# Editing a minibinder against a Chloroflexota pilus assembly protein

The target is a pilus assembly protein from Chloroflexota.

Target sequence: MIMLSFVVGAVDLGYAYQHYGVVLNSSREGARLYSRLPCTGSNRLALRNAIIDAVVTEAGGGRINVRDQDVILSPDPASGCPTEGSPVDVQVRIRYESQFGELIGVDTIPISASTSMVYYGTDISQSGS

Starting binder sequence: SIKEAKERVKRMKRGLVGKLKDIIDNSPNPTSEDTYKEYMGIYENYAILDKIEEILDELEAAQ

Predicted starting complex, target first:
């Protein structure tokens, strides 16, 4: 029992650690794009979706399924474009499903990581759409 | 099928995101006017694919 619990715990820790590494890396990639891509009144929704897609795609490369709602952008481009020189943040929140949660009384473990960068996107703002 | 069409649209959107990443990684001047025009062309195509995916979602929900 003790030996089995130790092995099971190590497996769960290994998977949780792997999930965190992927989540952090995906948040970093999302922030990199967000900080560099231009935002205008006409493209801000496409920008938001492109950043989310980049995060989801990066996480999928690590075999982690991230849903669109798991990606939180601050500021949200849907609410307005960020100001050059101000911070932008990409946060990814998922729940890791424990391999042996019934044995240890834990079904899922929340995993969250975020990356902030300074916004350097072009200041070419064009009204209209 | 609708599911196949949605998957193709997702692949196309993923490809456009890859082009955006390539511009950031490889452009000698990523904030130039020429680079801005390149970004905007990609966003226009991406926005079209977003709308198509929305329509496919509505069609799937209607089944």
């Amino acid at each position: 029992m003790i030996m089995l619990s130790f092995v099971v715990g190590a497996v769960d820790l290994g998977y949780a650690y792997q999930h965190y590494g992927v989540v952090l890396n995906s948040s970093r990639e999302g922030a990199r794009l967000y900080s560099r891509l231009p935002c205008t009144g006409s493209n801000r929704l496409a920008l938001r979706n492109a950043i989310i897609d980049a995060v989801v795609t990066e996480a999928g490369g690590g075999r982690i399924n991230v849903r669109d709602q798991d990606v939180i952008l601050s500021p949200d481009p849907a609410s307005g474009c960020p100001t050059e020189g101000s911070p932008v943040d990409v946060q990814v929140r998922i729940r890791y499903e424990s391999q042996f949660g019934e044995l240890i009384g834990v079904d899922t473990i929340p995993i969250s990581a975020s990356t902030s960068m300074v916004y350097y996107g072009t200041d070419i703002s064009q009204s209209g759409s | 099928s609708i599911k196949e069409a949605k998957e193709r649209v997702k692949r196309m959107k993923r490809g456009l995101v890859g082009k955006l990443k390539d511009i950031i990684d490889n452009s000698p001047n990523p904030t130039s006017e020429d680079t801005y025009k390149e970004y905007m062309g990609i966003y226009e195509n991406y926005a079209i694919l977003d709308k198509i995916e929305e329509i496919l979602d509505e069609l799937e929900a209607a089944q």

All structures and binding changes described here are computational predictions, not experimental observations.

## Trial 1: Y36F

Y36F weakens predicted binding relative to the starting design, which is the first parent sequence. In the binder's second helix, Y36 rests against target P38 and I124 and hydrogen-bonds to the I124 backbone. The variant cannot be placed reliably on the target. Phenylalanine keeps the ring and lacks only the hydroxyl, which suggests that this polar group matters.

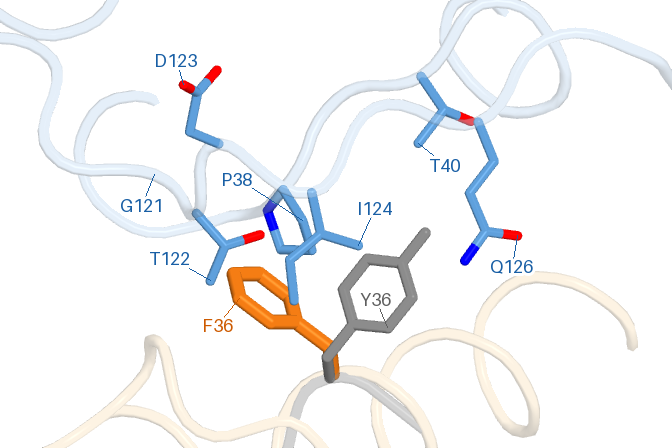
Y36F laid onto the parent's pose, with the old side chain gray, the new one orange and target residues, including P38, D123 and I124, blue. Each close-up shows one of several predicted models, with close polar atoms joined by dashes; the discussion ignores those that don't recur across predictions.

## Trial 2: P30V

The P30V variant is a poorer predicted binder. Binder P30 lies in the loop between the helices and has no lasting contact with the target, and the variant's bound position is uncertain, so contacts do not explain the result. Proline restricts the backbone and may help shape the loop.

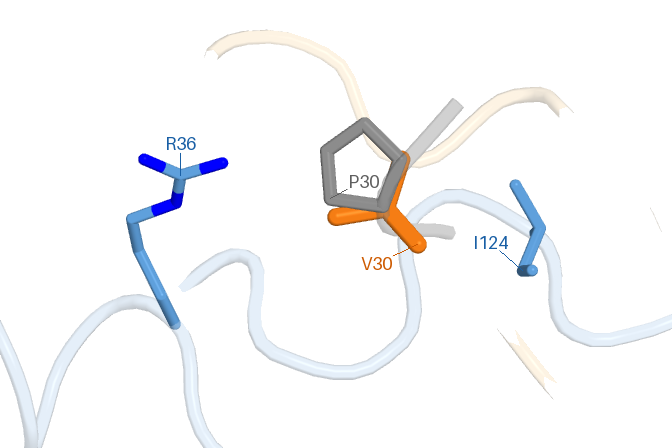
P30V with target R36 and I124.

## Trial 3: D50E

With D50E, the modelled interface deteriorates. Binder D50, in the second helix, hydrogen-bonds to target N49, whereas the glutamate variant has no dependable binding geometry. The charge is unchanged, so the extra methylene may carry the carboxylate beyond its best position.

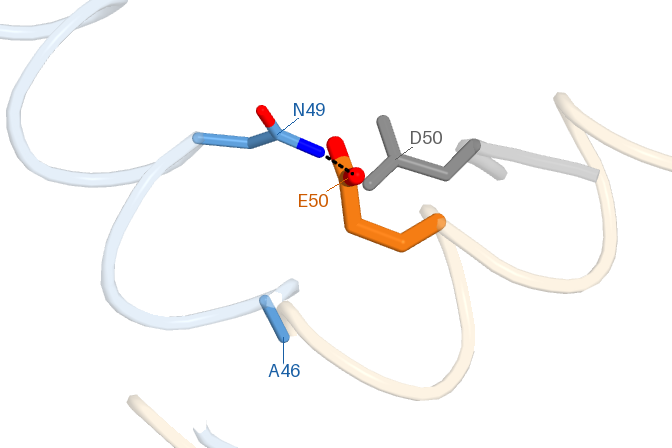
D50E beside target A46 and N49.

## Trial 4: T31L

T31L is predicted to improve binding. In the binder's loop, T31 sits against target T122, while leucine only grazes target R36 and I124. Elsewhere, binder Y46 gains packing against target D53. A larger nonpolar side chain may settle the loop differently, though such light contacts do not fully explain the gain. The edit joins the parent sequence.

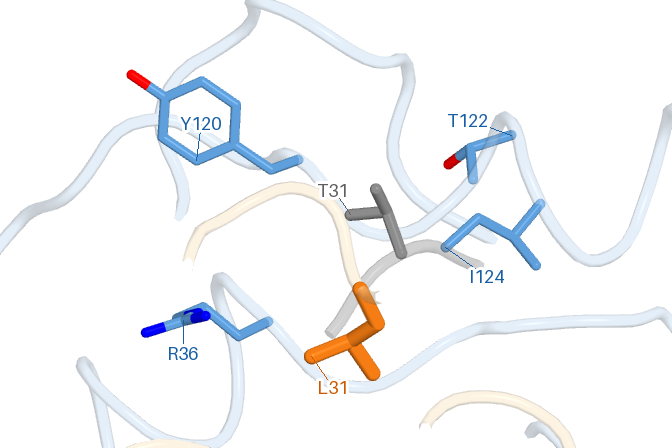
T31L among target R36, Y120, T122 and I124.

## Trial 5: L20P

L20P comes out far behind the new parent sequence in the prediction. Binder L20, in the first helix, lightly touches target L33 and L37, and no convincing complex emerges with proline. Because proline lacks the backbone amide hydrogen that a helix uses for hydrogen bonding, it probably distorts this part of the binder.

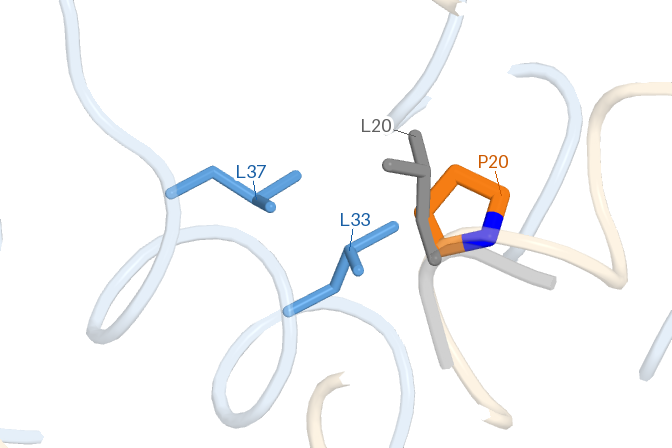
L20P opposite target L33 and L37.

## Trial 6: L20I

Predicted binding is weaker with L20I. The variant's placement is too uncertain to show whether leucine's light contacts with target L33 and L37 survive. Isoleucine is the same size but branches at the beta carbon, next to the backbone, so shape or helix preference seems to matter here.

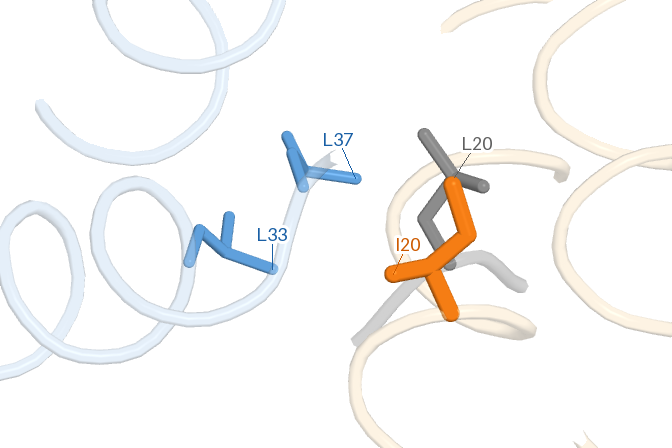
L20I with target L33 and L37.

## Trial 7: Y36V

Y36V makes a much poorer predicted binder. In the current parent sequence, binder Y36 leans on target I124, while the valine variant finds no well-defined fit. Valine has neither the ring nor the hydroxyl and is probably too short to reach. Together with Y36F, this suggests that the whole tyrosine side chain is useful.

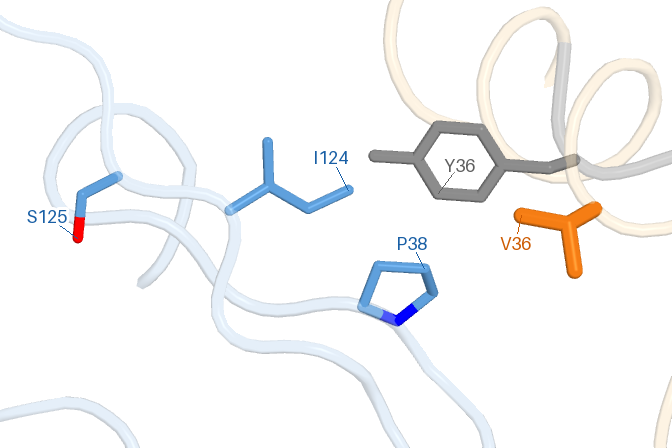
Y36V near target P38, I124 and S125.

## Trial 8: K21H

K21H is predicted to impair binding. From the binder's first helix, K21 lies against target E29 and forms salt bridges with target E29 and E58. Histidine's contacts cannot be assigned with confidence. Shorter and mostly uncharged at neutral pH, it probably gives up the salt bridges without supplying a useful replacement.

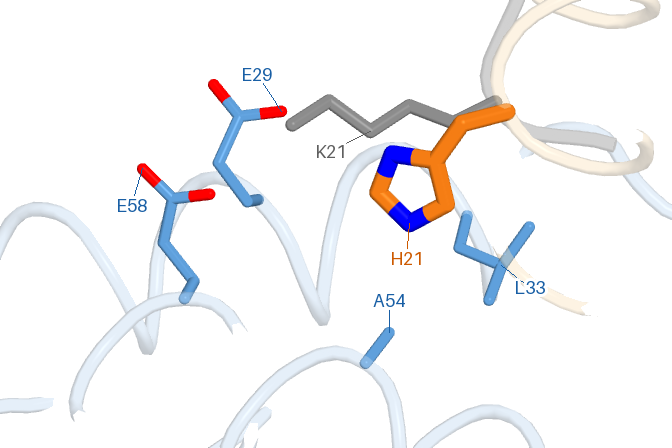
K21H among target E29, L33, A54 and E58.

## Trial 9: D50S

The modelled interface deteriorates sharply with D50S. Binder D50 both touches and hydrogen-bonds to target N49, but the serine variant yields no reliable arrangement. Serine can form hydrogen bonds, yet it is shorter and neutral. Since the longer glutamate also falls behind, the site appears to favor a carboxylate at aspartate's reach.

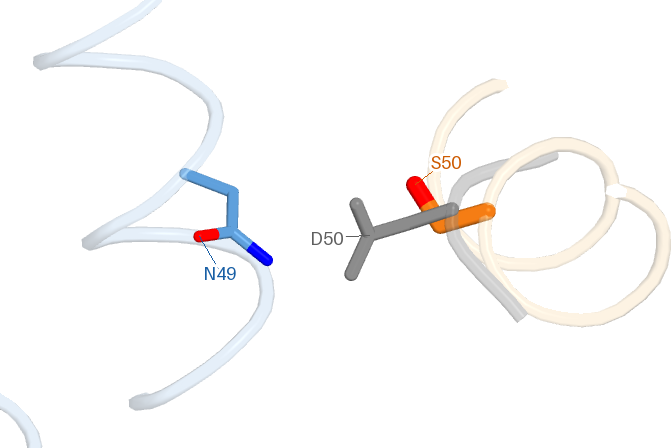
D50S beside target N49.

## Trial 10: M40R

M40R comes out behind in the prediction. Binder M40, in the second helix, rests on target P38, and how the arginine variant would sit is unresolved. A bulky charged group may be a poor substitute for methionine against the nonpolar proline ring.

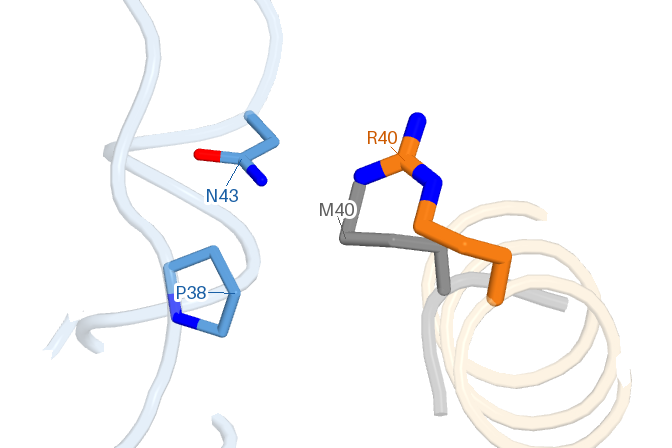
M40R with target P38 and N43.

## Trial 11: L20V

With L20V, predicted binding is much weaker. Binder L20 only brushes target L33 and L37, yet replacing it again leaves the complex poorly defined. Valine shares isoleucine's beta branching and is smaller, so it may lose both helix stability and reach. A position with little visible contact can still be very sensitive.

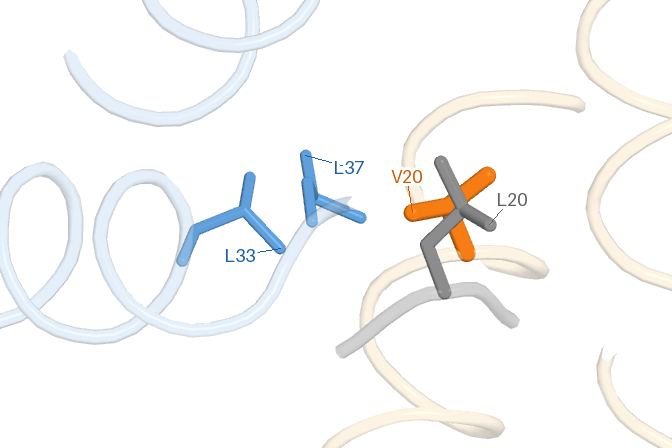
L20V facing target L33 and L37.

## Trial 12: K21L

With K21L, predicted binding is much stronger. The binder gives up lysine's salt bridges to target E29 and E58, and leucine nestles against target L33 and A54. Exposed salt bridges often contribute little because water competes for the charges, so covering this nonpolar patch is plausibly worth more. The flat, polar histidine tried earlier would suit that role less well. The parent sequence now carries T31L+K21L.

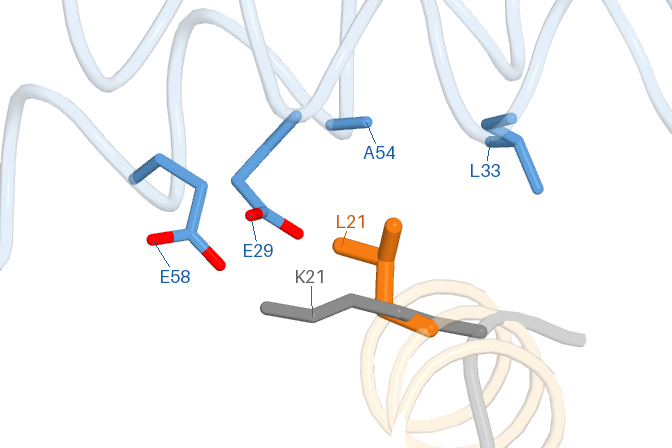
K21L among target E29, L33, A54 and E58.

## Trial 13: I24V

I24V leaves predicted binding about the same. In the binder's first helix, I24 contacts target L33 and R36. Valine contacts target R32 and R36 instead, and binder L21 picks up target E29. The redistributed packing seems to offset the loss of one carbon. The parent sequence keeps I24.

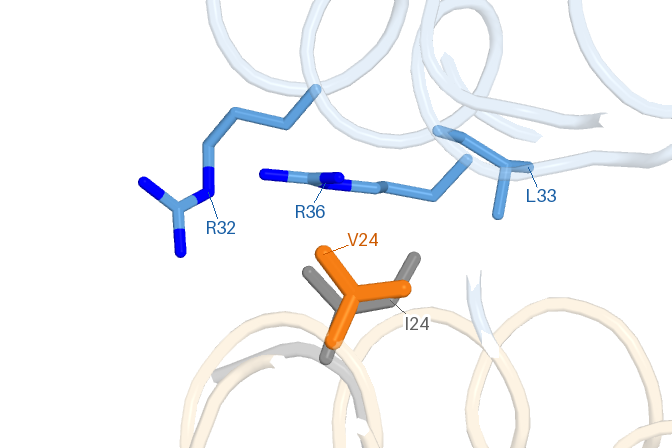
I24V with target R32, L33 and R36.

## Trial 14: Y43D

Y43D is predicted to impair binding severely. Binder Y43, in the second helix, covers target L37 and P38 and hydrogen-bonds to the P38 backbone. Aspartate trades these contacts for a hydrogen bond to target N43.

Other binder residues adjust: Y39 moves its hydrogen bond from the backbone of target R36 to that of P38, Y36 gains packing on target P38 as M40 loses it, and the I24 backbone bonds to target R36. These new contacts apparently cannot make up for placing a small, charged side chain by a largely nonpolar surface.

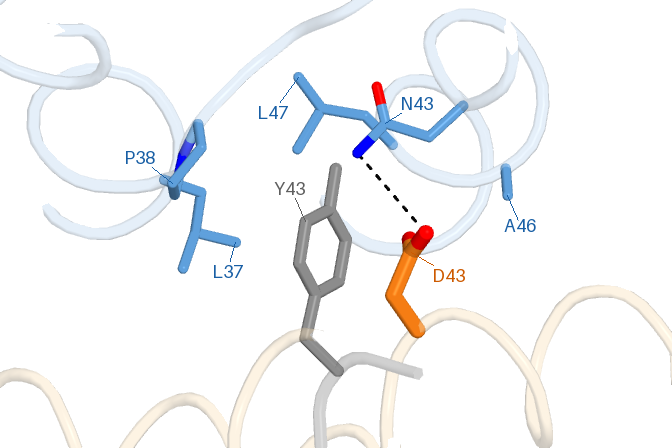
Y43D among target L37, P38, N43, A46 and L47.

## Trial 15: V17L

The V17L variant is a far poorer predicted binder. Binder V17, in the first helix, fits against target A50, D53 and A54, whereas leucine gives no trustworthy bound structure. The small alanines let the helices approach closely, and a longer side chain probably crowds them.

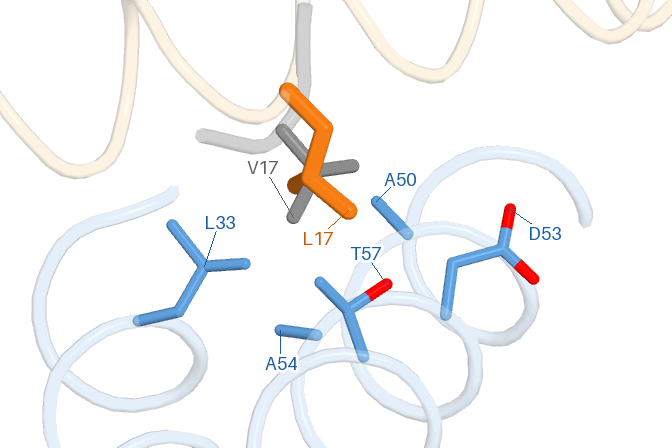
V17L opposite target L33, A50, D53, A54 and T57.

## Trial 16: I24A

In the prediction, I24A comes out far behind. Binder I24's packing against target L33 and R36 disappears, and alanine offers only a backbone hydrogen bond to R36. The binder also loses the contacts of V17 with target A50 and Y36 with target S125, plus Y39's hydrogen bond to the target R36 backbone. Given that valine is tolerated, this position seems to need a minimum of nonpolar bulk to support the wider interface.

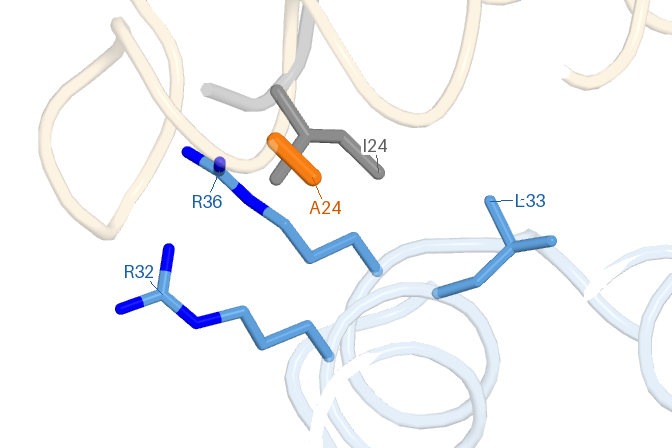
I24A with target R32, L33 and R36.

## Trial 17: Y43M

The modelled interface improves with Y43M. Tyrosine's packing on target L37 and P38 and its bond to the P38 backbone give way to methionine's contacts with target A46 and L47. A flexible, nonpolar chain may fit this patch better than a rigid ring or a charged aspartate.

Elsewhere, binder L20 settles against target L37, while binder I24 gains contact with target R32 and a backbone hydrogen bond to target R36. The binder loses Y36's contact with target S125, M40's with target P38 and Y39's bond to the target R36 backbone, so the benefit may reflect a broader adjustment. The parent sequence becomes T31L+K21L+Y43M.

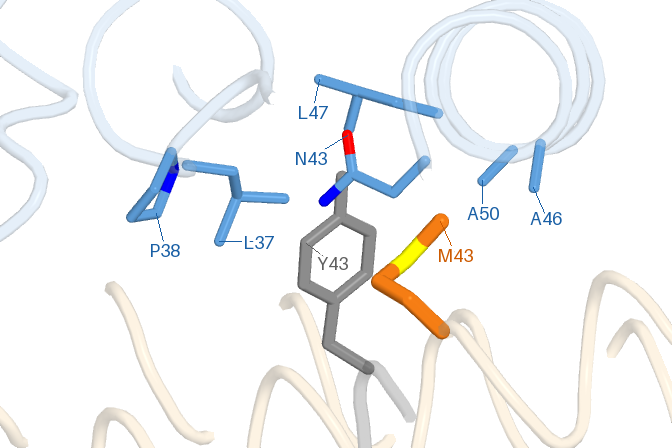
Y43M among target L37, P38, N43, A46, L47 and A50.

## Trial 18: N29M

N29M comes out roughly level in the prediction. At this binder loop position, both asparagine and methionine lie against target R36 and Y120. Hydrogen bonds from the binder's P28 backbone to target R36 and from binder Y36 to target D123 are lost without an evident net cost. The parent sequence retains N29.

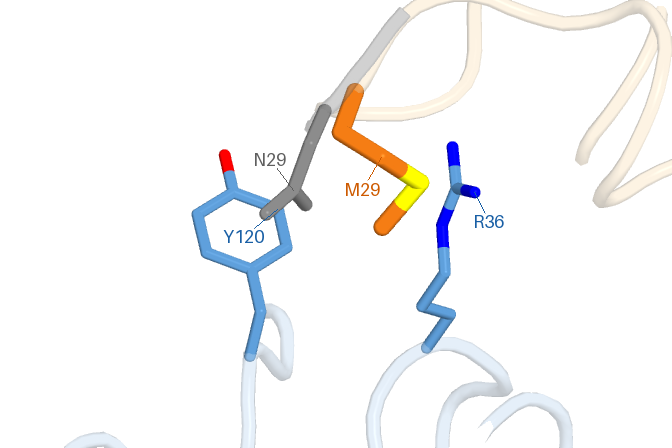
N29M beside target R36 and Y120.

## Trial 19: M43I

M43I gives an about equally good predicted binder. Isoleucine preserves methionine's contacts with target A46 and L47 and adds one with target N43. The patch appears to accept either medium-sized nonpolar side chain, and M43 stays in the parent sequence.

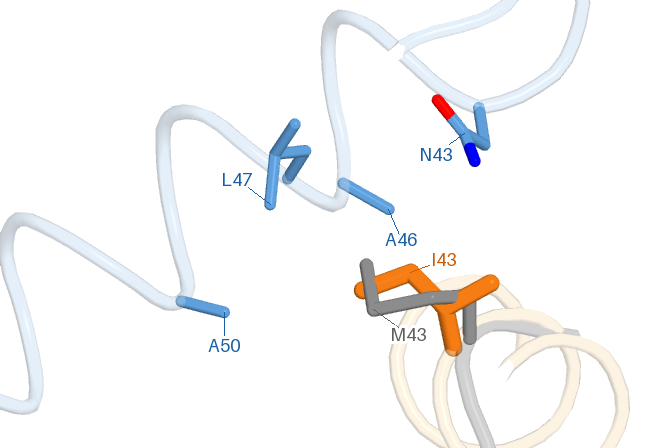
M43I with target N43, A46, L47 and A50.

## The final design: T31L+K21L+Y43M

The best design overall carries T31L+K21L+Y43M. Its predicted binding is much stronger than that of the starting design, and its interface is modelled with confidence.

Final binder sequence: SIKEAKERVKRMKRGLVGKLLDIIDNSPNPLSEDTYKEYMGIMENYAILDKIEEILDELEAAQ

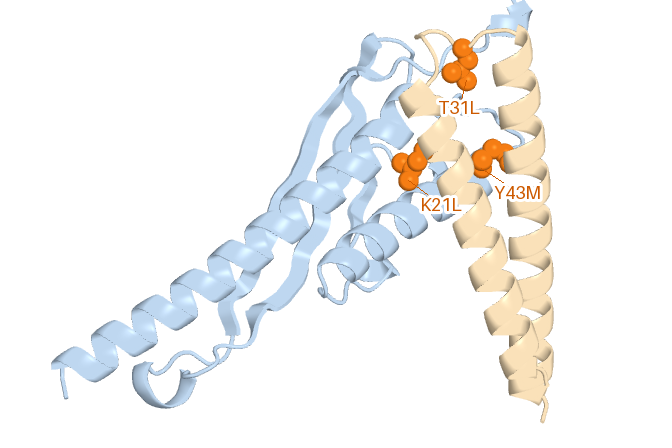
The whole final complex, with the target pale blue, the binder pale orange and side chains that differ from the start shown as orange spheres.

## What this target wants from a binder

The predictions favor well-sized nonpolar side chains on the binder's first helix, facing target L33, L37, A50 and A54. They prefer compact valine at binder position 17, leucine at 20 and 21, and isoleucine or valine at 24. Beside this strip, binder D25 forms a salt bridge with target R32, though no edit tests its importance. In the binder's loop, proline is preferred to valine at 30 and leucine to threonine at 31, while 29 accepts asparagine or methionine.

On the binder's second helix, the predictions favor methionine or isoleucine at 43 against target A46 and L47, tyrosine at 36 near target P38 and I124, and aspartate at 50 to bond with target N49. Binder Y39 and Y46 also supply packing and hydrogen bonds, but neither is varied.

The binder changes to avoid, according to the predictions, are proline or beta branching at 20, extra bulk at 17, histidine at 21 and shrinking 24 to alanine. The same goes for arginine at 40, aspartate at 43, and even modest departures from Y36 or D50. Predicted binding is strongest when nonpolar side chains match the space available and these specific polar contacts stay in place.